# Reshaping a minibinder against a PqqD family protein

A methionine in a surface loop was the landmark of this site, offering both a greasy side chain to pack against and a backbone to hydrogen-bond with. It belongs to the target, a PqqD family protein from the Terrabacteria group (possibly one domain of it). The binder was a 68-residue helical minibinder.

Target sequence: MKIKEGFLLRKMDGMGVVAPVGKASERFNGMATLNETGILLWETMQRETSRQGLIQALLAAYEVSEERAAQDVDAFLHKAREAGLVEE

Starting binder: MKLSKKEIIKLILRYNNKQFQLLQKELEGFDEEERREIIEAFLDALFESLRIFQEMYRRMMEREEENQ

Every structure and outcome here was a model's prediction, with nothing measured at the bench.

The binder's first helix lay against the target loop containing that methionine, Met31. Its second helix crossed the target strands carrying Leu8, Arg10, Met12, Val17 and Ala19. Each mutant was built on the best design so far, the parent, and replaced it only if predicted to bind better. All changes were in the binder.

## Gln21Lys, Ile39Val and Gln54Lys

With these three changes, predicted binding improved over the starting design. In helix 2, Gln54 had only grazed the target's Met12 and Asp13, whereas Lys54 packed on Met12 and formed a salt bridge with Asp13. Lysine suits such a spot, with a hydrocarbon stem and a charged tip.

Val39, in the same helix, kept isoleucine's contact with the target's Val21 and added Leu8. Lys21 in helix 1 lay on the target's Asn29 and Gly30, as glutamine had. The salt bridge was an attractive explanation, but no change was tested alone. All three were carried forward.

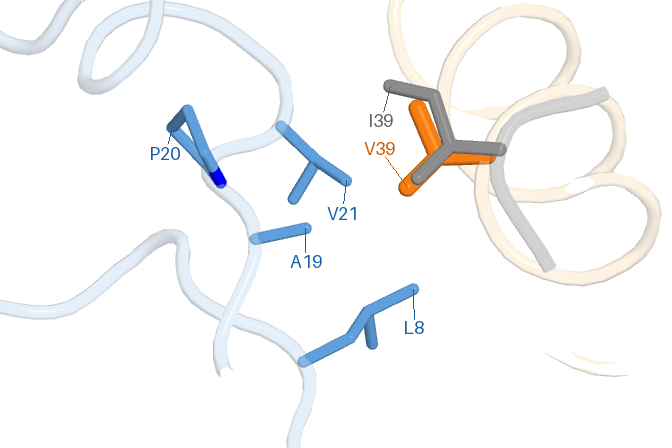
Ile39Val near the target's Leu8, Ala19, Pro20 and Val21, with the old side chain gray, the new one orange and target residues blue. Throughout, dashed lines are the polar contacts of just the one model drawn; some don't hold up in repeat predictions, and the text doesn't count them.

## Arg51Lys

Predicted affinity following Arg51Lys was about the same as the parent's. Arginine in helix 2 had brushed the target's Met12, and lysine packed against it with the same charge. The extra contact brought no evident benefit, so the parent stayed.

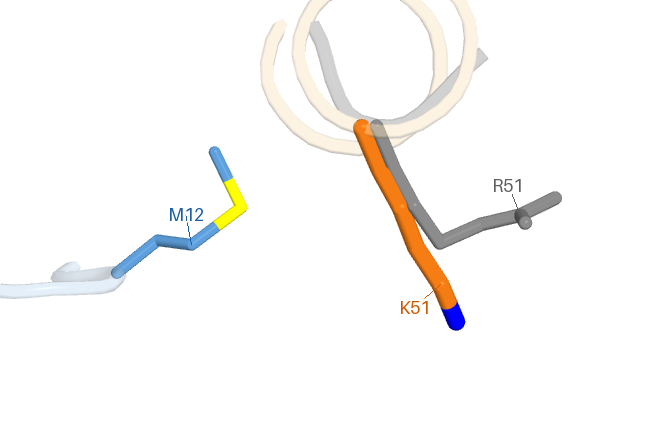
Arg51Lys beside the target's Met12.

## Asn16Phe, Asn17Trp and Lys54Tyr

These changes sharply decreased the binder's predicted affinity. Trp17 in helix 1 still packed on the target's Met31 but lost asparagine's hydrogen bond to its backbone, while position 16 remained marginal. Tyr54 kept the target's Met12 but, being uncharged, gave up the Asp13 salt bridge.

The binder's Lys21 also left the target's loop, although its Leu46 gained the target's Val17. Trading polar partnerships for aromatic bulk was probably a poor exchange.

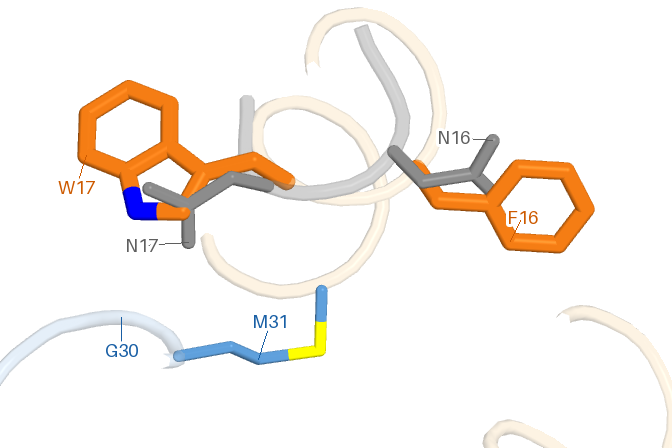
Asn17Trp and Asn16Phe with the target's Gly30 and Met31.

## Asn16Gln, Gln24Asn and Arg51Lys

The predicted effect of this trio on binding was negative. Gln24 in helix 1 had hydrogen-bonded to the backbone of the target's Phe28 and Gly30. Asparagine, one carbon shorter, bonded to the target's Ser25 instead. Gln16 stayed peripheral, and Lys51 again met the target's Met12. Since Arg51Lys alone had been neutral, lost reach at position 24 was the likeliest cause.

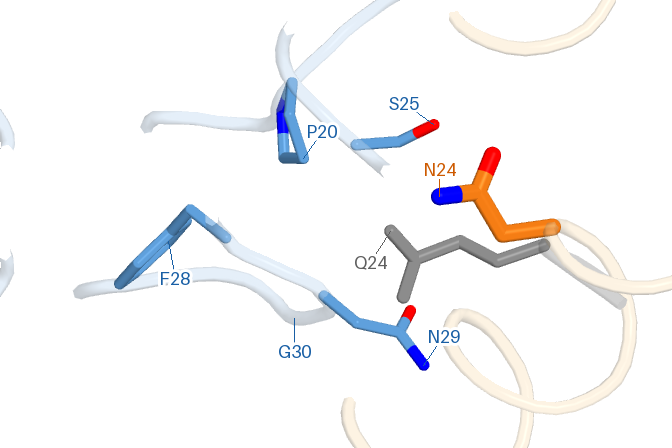
Gln24Asn among the target's Pro20, Ser25, Phe28, Asn29 and Gly30.

## Leu50Arg

With Leu50Arg, predicted binding deteriorated badly versus the parent. Leucine in helix 2 had packed on the target's Met12, and with arginine the model could no longer place the binder confidently. A charged group was presumably a poor substitute in that hydrophobic contact.

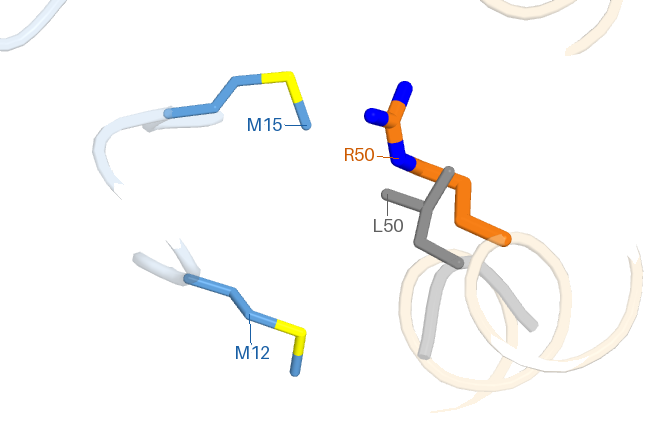
Leu50Arg near the target's Met12 and Met15.

## Phe20His

Predicted affinity following Phe20His fell far below the parent's. The phenyl ring in helix 1 had covered the target's Ala19, Pro20, Gly30 and Met31, and no reliable complex emerged with histidine. Its ring nitrogens need polar partners, which this largely nonpolar patch may not have supplied.

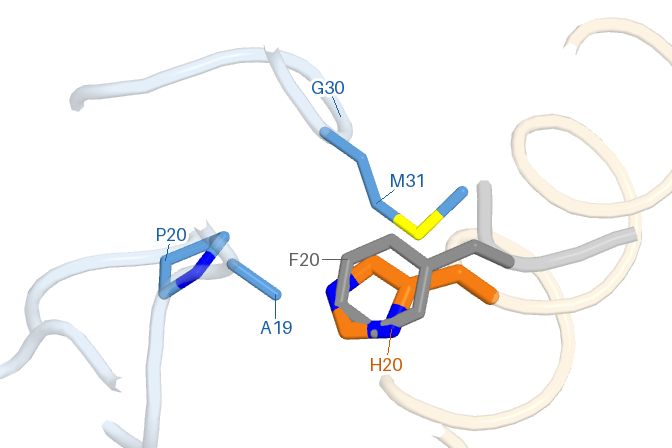
Phe20His with the target's Ala19, Pro20, Gly30 and Met31.

## Phe20Tyr

The Phe20Tyr change decreased predicted affinity. Tyrosine kept all of phenylalanine's packing partners and added a hydrogen bond to the backbone of the target's Pro20, while the binder's Gln24 gained the target's Asn29. These contacts did not explain the decline. Perhaps taking the hydroxyl out of water cost more than its new bond repaid.

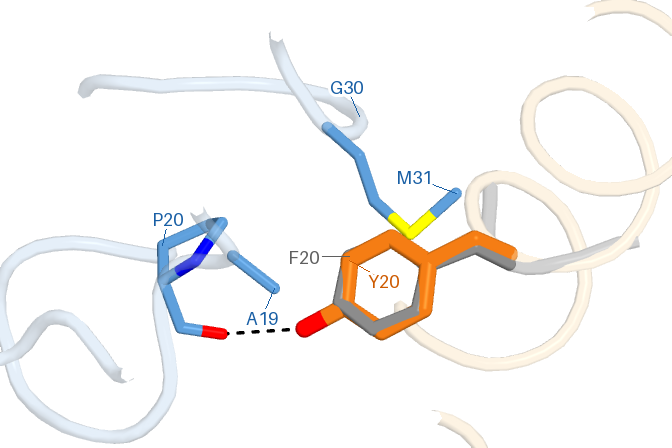
Phe20Tyr against the target's Ala19, Pro20, Gly30 and Met31.

## Glu40Phe, Leu50Glu and Arg51Leu

The modelled effect of these helix 2 changes on binding was strongly negative. In the parent, Glu40 had rested on the target's Leu8, Leu50 had packed on its Met12, and Arg51 had hardly reached that methionine. The mutant's placement was too uncertain to read contacts from. Another charge at position 50 was a natural suspect, though it was not isolated.

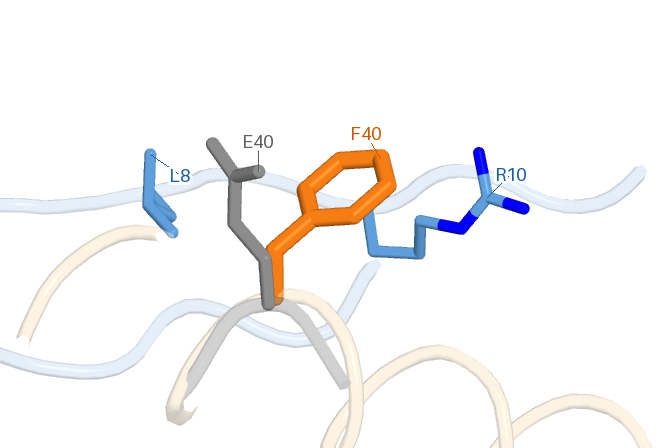
Glu40Phe near the target's Leu8 and Arg10.

## Leu43Ile, Leu46Met and Phe47Leu

With these changes in helix 2, computed binding deteriorated versus the parent. Ile43 kept the target's Arg10 but exchanged Leu8 and Ala19 for Val17. Leu47 kept most of phenylalanine's partners, losing the target's Lys11, and Met46 reached the target's Val17 and Met31, where leucine had barely engaged.

Elsewhere, the binder's Leu50 left the target's Met12, and its Gln24 traded the Phe28 and Gly30 backbone bonds for one to Pro20. Even conservative swaps seemed to shift how both helices sat.

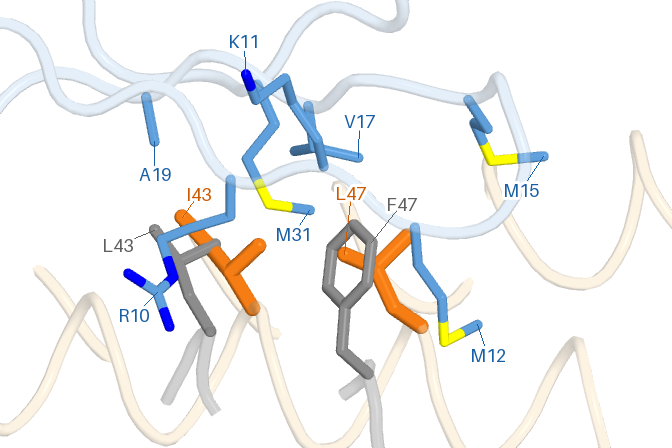
Phe47Leu and Leu43Ile with the target's Arg10, Lys11, Met12, Val17 and Ala19.

## Leu50Ala

Predicted affinity following Leu50Ala dropped steeply relative to the parent. Leucine's packing on the target's Met12 gave way to a complex the model could not settle on. Alanine added no charge, so position 50 apparently needed hydrophobic bulk as well.

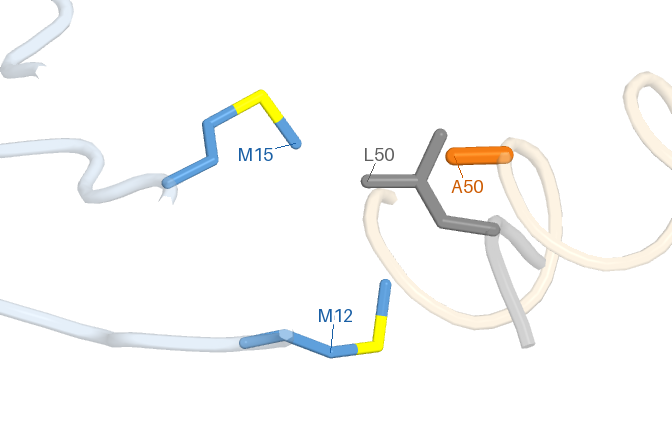
Leu50Ala near the target's Met12 and Met15.

## Asn17Gln, Leu43Trp and Phe47Glu

This combination greatly decreased predicted affinity. Gln17 preserved asparagine's interactions with the target's Met31. Trp43 spread beyond leucine's footprint onto the target's Leu9, Met12, Val17, Val18 and Met31. Glu47 formed a salt bridge with the target's Arg10 but abandoned phenylalanine's packing on Lys11, Met15 and Val17.

The new contacts may have reflected crowding more than fit, and the salt bridge probably could not replace the aromatic ring.

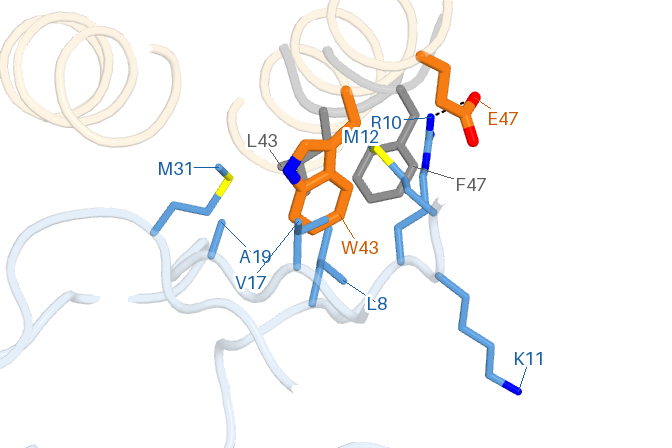
Leu43Trp and Phe47Glu with the target's Leu8, Arg10, Met12, Val17 and Met31.

## Asn16Gln, Glu40Asp and Leu43Gln

The predicted effect of these changes on binding was severely negative. Asn16 had been peripheral, but Glu40 and Leu43 had both packed on the target's Leu8, with Leu43 also covering Arg10 and Ala19. The mutant had no dependable docking position. A shorter acid and a polar amide plausibly undermined that packing.

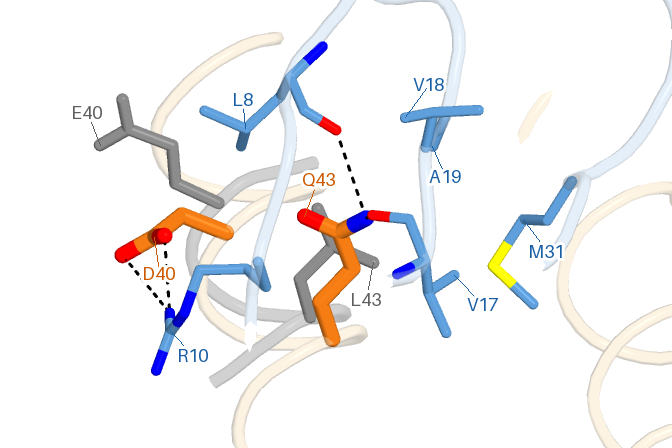
Leu43Gln and Glu40Asp near the target's Leu8, Arg10, Val17 and Ala19.

## Leu43Ala, Phe47Thr and Lys54Ile

With this set, predicted binding was far weaker than the parent's. Ala43 only skimmed the target's Leu8 and Arg10, Thr47 retained just Met12, and Ile54 lost both the Met12 packing and the Asp13 salt bridge. The binder's Leu46 gained the target's Met31, but helix 2 had shed much of its contact surface, which likely explained the loss.

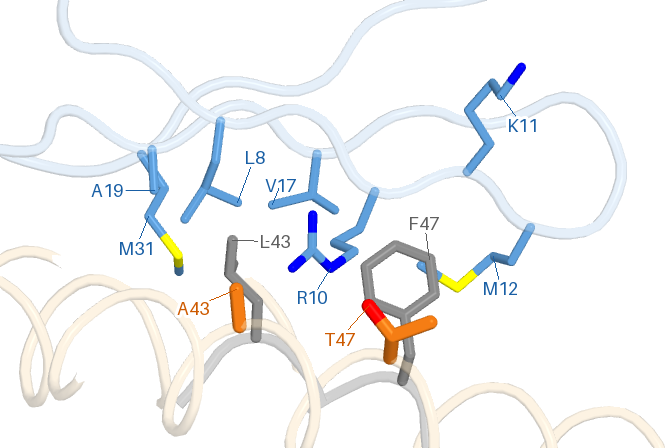
Phe47Thr and Leu43Ala with the target's Leu8, Arg10, Met12, Val17 and Ala19.

## Asn17Tyr, Gln24Ser and Leu43Tyr

Computed affinity following these changes fell far below the parent's. Asn17 and Gln24 had bonded to the backbone of the target's loop, and Leu43 had packed on its strands. Replacing both amides and enlarging position 43 left no trustworthy pose, so their separate costs were unknown.

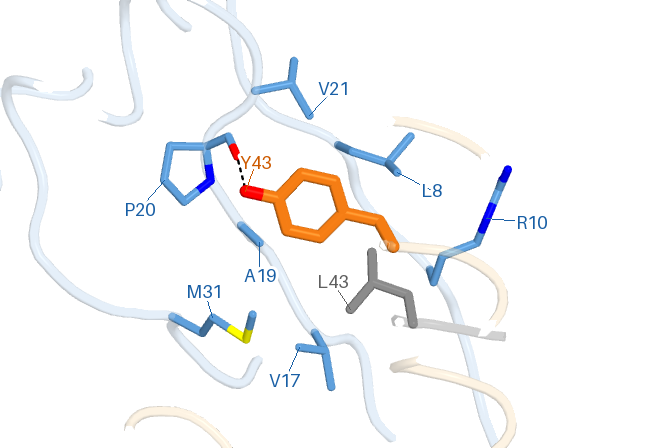
Leu43Tyr near the target's Leu8, Arg10, Val17, Ala19 and Met31.

## Phe20Ala

The Phe20Ala change lowered predicted affinity. Of the ring's target partners, alanine kept only Gly30. The binder's Phe42 and Leu43 lost the target's Met31 and Ala19 respectively, although its Leu13 picked up Met31 and Thr33. The ring apparently helped seat its neighbors. Alanine still fared better than histidine, suggesting that a gap here cost less than a strongly polar ring.

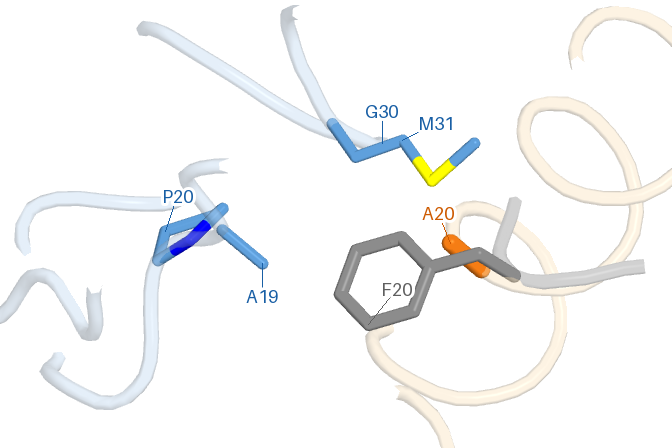
Phe20Ala with the target's Ala19, Pro20, Gly30 and Met31.

## Arg35Gln

The predicted effect of Arg35Gln on binding was positive. Arginine in helix 2 had scarcely met the target's Gly22, whereas glutamine hydrogen-bonded to its backbone. The binder's Gln24 also gained a bond to the target's Ser25 and packing on Asn29. Glycine leaves its backbone accessible, and the shorter, neutral amide probably fitted it better. This mutant became the parent.

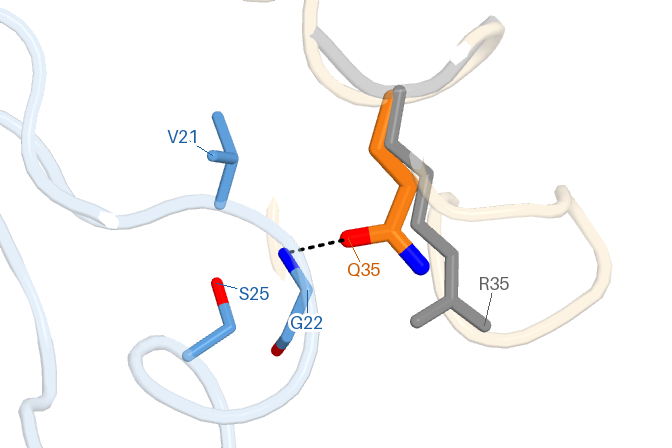
Arg35Gln beside the target's Val21, Gly22 and Ser25.

## Leu3Pro, Ile9Val and Arg14Ala

With these changes, predicted binding held roughly steady versus the parent. Position 3 in a loop and positions 9 and 14 in helix 1 had no lasting target contact before or after, which probably explained the tolerance. The binder's Asn17 lost its packing on the target's Met31 without evident cost. The changes were not kept.

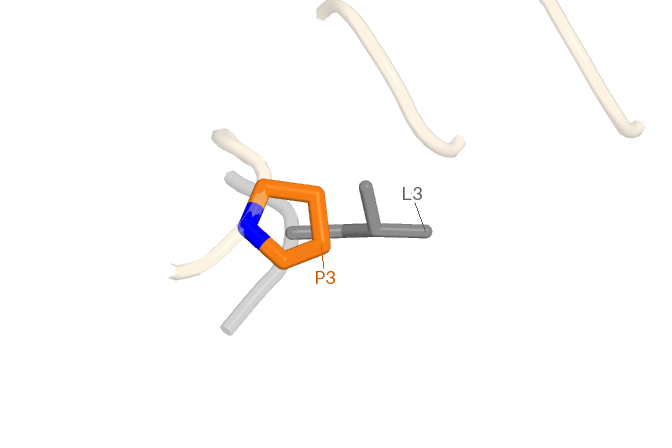
Leu3Pro, with no target residue close enough to be drawn.

## Leu13Ile, Phe20Ile and Phe42Tyr

Predicted affinity following this trio decreased sharply against the parent. Ile20 kept the target's Gly30 and Met31 but lost Ala19 and Pro20. Tyr42 in helix 2 lost phenylalanine's contact with that methionine, while position 13 in helix 1, previously marginal, now packed on it. The binder's Gln24 also exchanged its bonds to the target's Ser25 and Phe28 for one to Pro20. Other hydrophobic contacts seemingly could not stand in for the two phenyl rings.

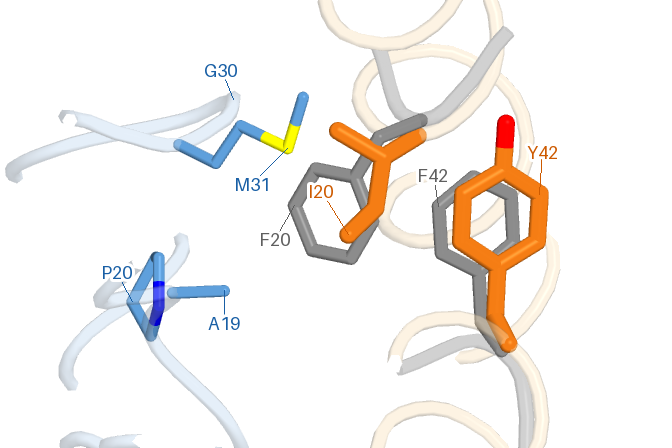
Phe20Ile and Phe42Tyr with the target's Ala19, Pro20, Gly30 and Met31.

## Asn17Ala, Leu46Ile and Phe47Leu

These changes greatly reduced the binder's predicted affinity. Ala17 lost the backbone bond to the target's Met31, Ile46 moved onto that methionine, and Leu47 lost the target's Met15. The binder's Phe42 left the target's Met31 and, as in the earlier Phe47Leu mutant, its Leu50 left Met12. A new salt bridge from the binder's Glu40 to the target's Arg10 evidently did not compensate.

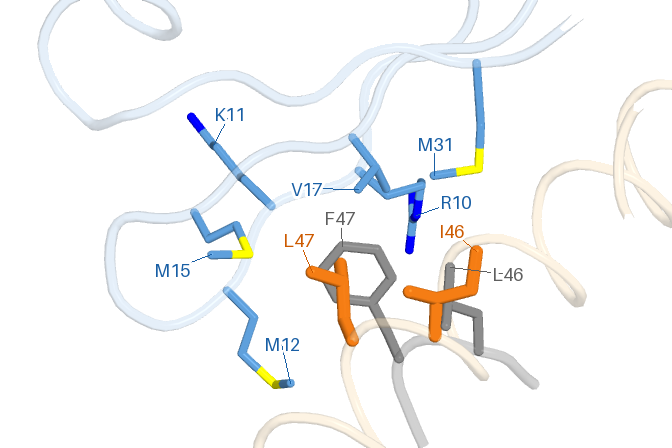
Phe47Leu and Leu46Ile with the target's Arg10, Met12, Met15, Val17 and Met31.

## What this target wants from a binder

The best design carried Gln21Lys, Arg35Gln, Ile39Val and Gln54Lys. It had a confidently modelled interface and was predicted to bind far better than the start.

Final binder: MKLSKKEIIKLILRYNNKQFKLLQKELEGFDEEEQREIVEAFLDALFESLRIFKEMYRRMMEREEENQ

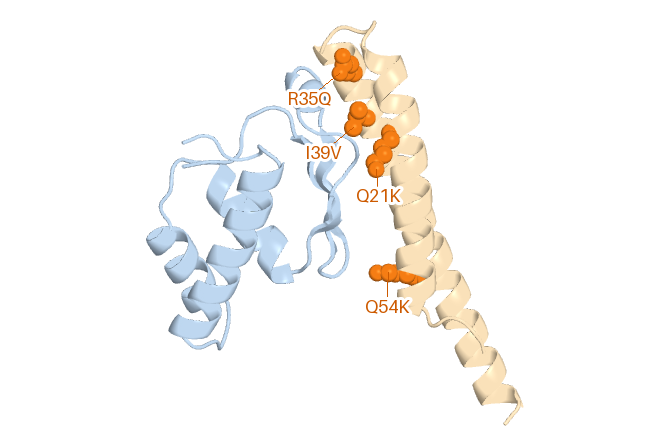
The final complex, with the target pale blue, the binder pale orange and side chains that differ from the start as orange spheres.

The predictions favored a closely fitted hydrophobic center. Single changes supported the binder's Phe20, over the target's Ala19, Pro20, Gly30 and Met31, and its Leu50, against the target's Met12. Combined changes also pointed to Leu43 and Phe47 on the target's strands and Phe42 on its Met31.

Around that center, they favored amides able to reach the target's loop backbone: Asn17 to Met31, Gln24 to Phe28 and Gly30, and Gln35 to Gly22. The best design also paired its Asp44 with the target's Arg10 and its Lys54 with the target's Asp13, though neither salt bridge was tested alone.

The predictions argued against polar or undersized replacements at binder positions 20 and 50 and, less directly, against reshaping positions 43 and 47 or shortening Gln24. Extra contacts alone were a poor guide, as both improvements left Phe20, Leu43, Phe47 and Leu50 intact and refined the interface around them.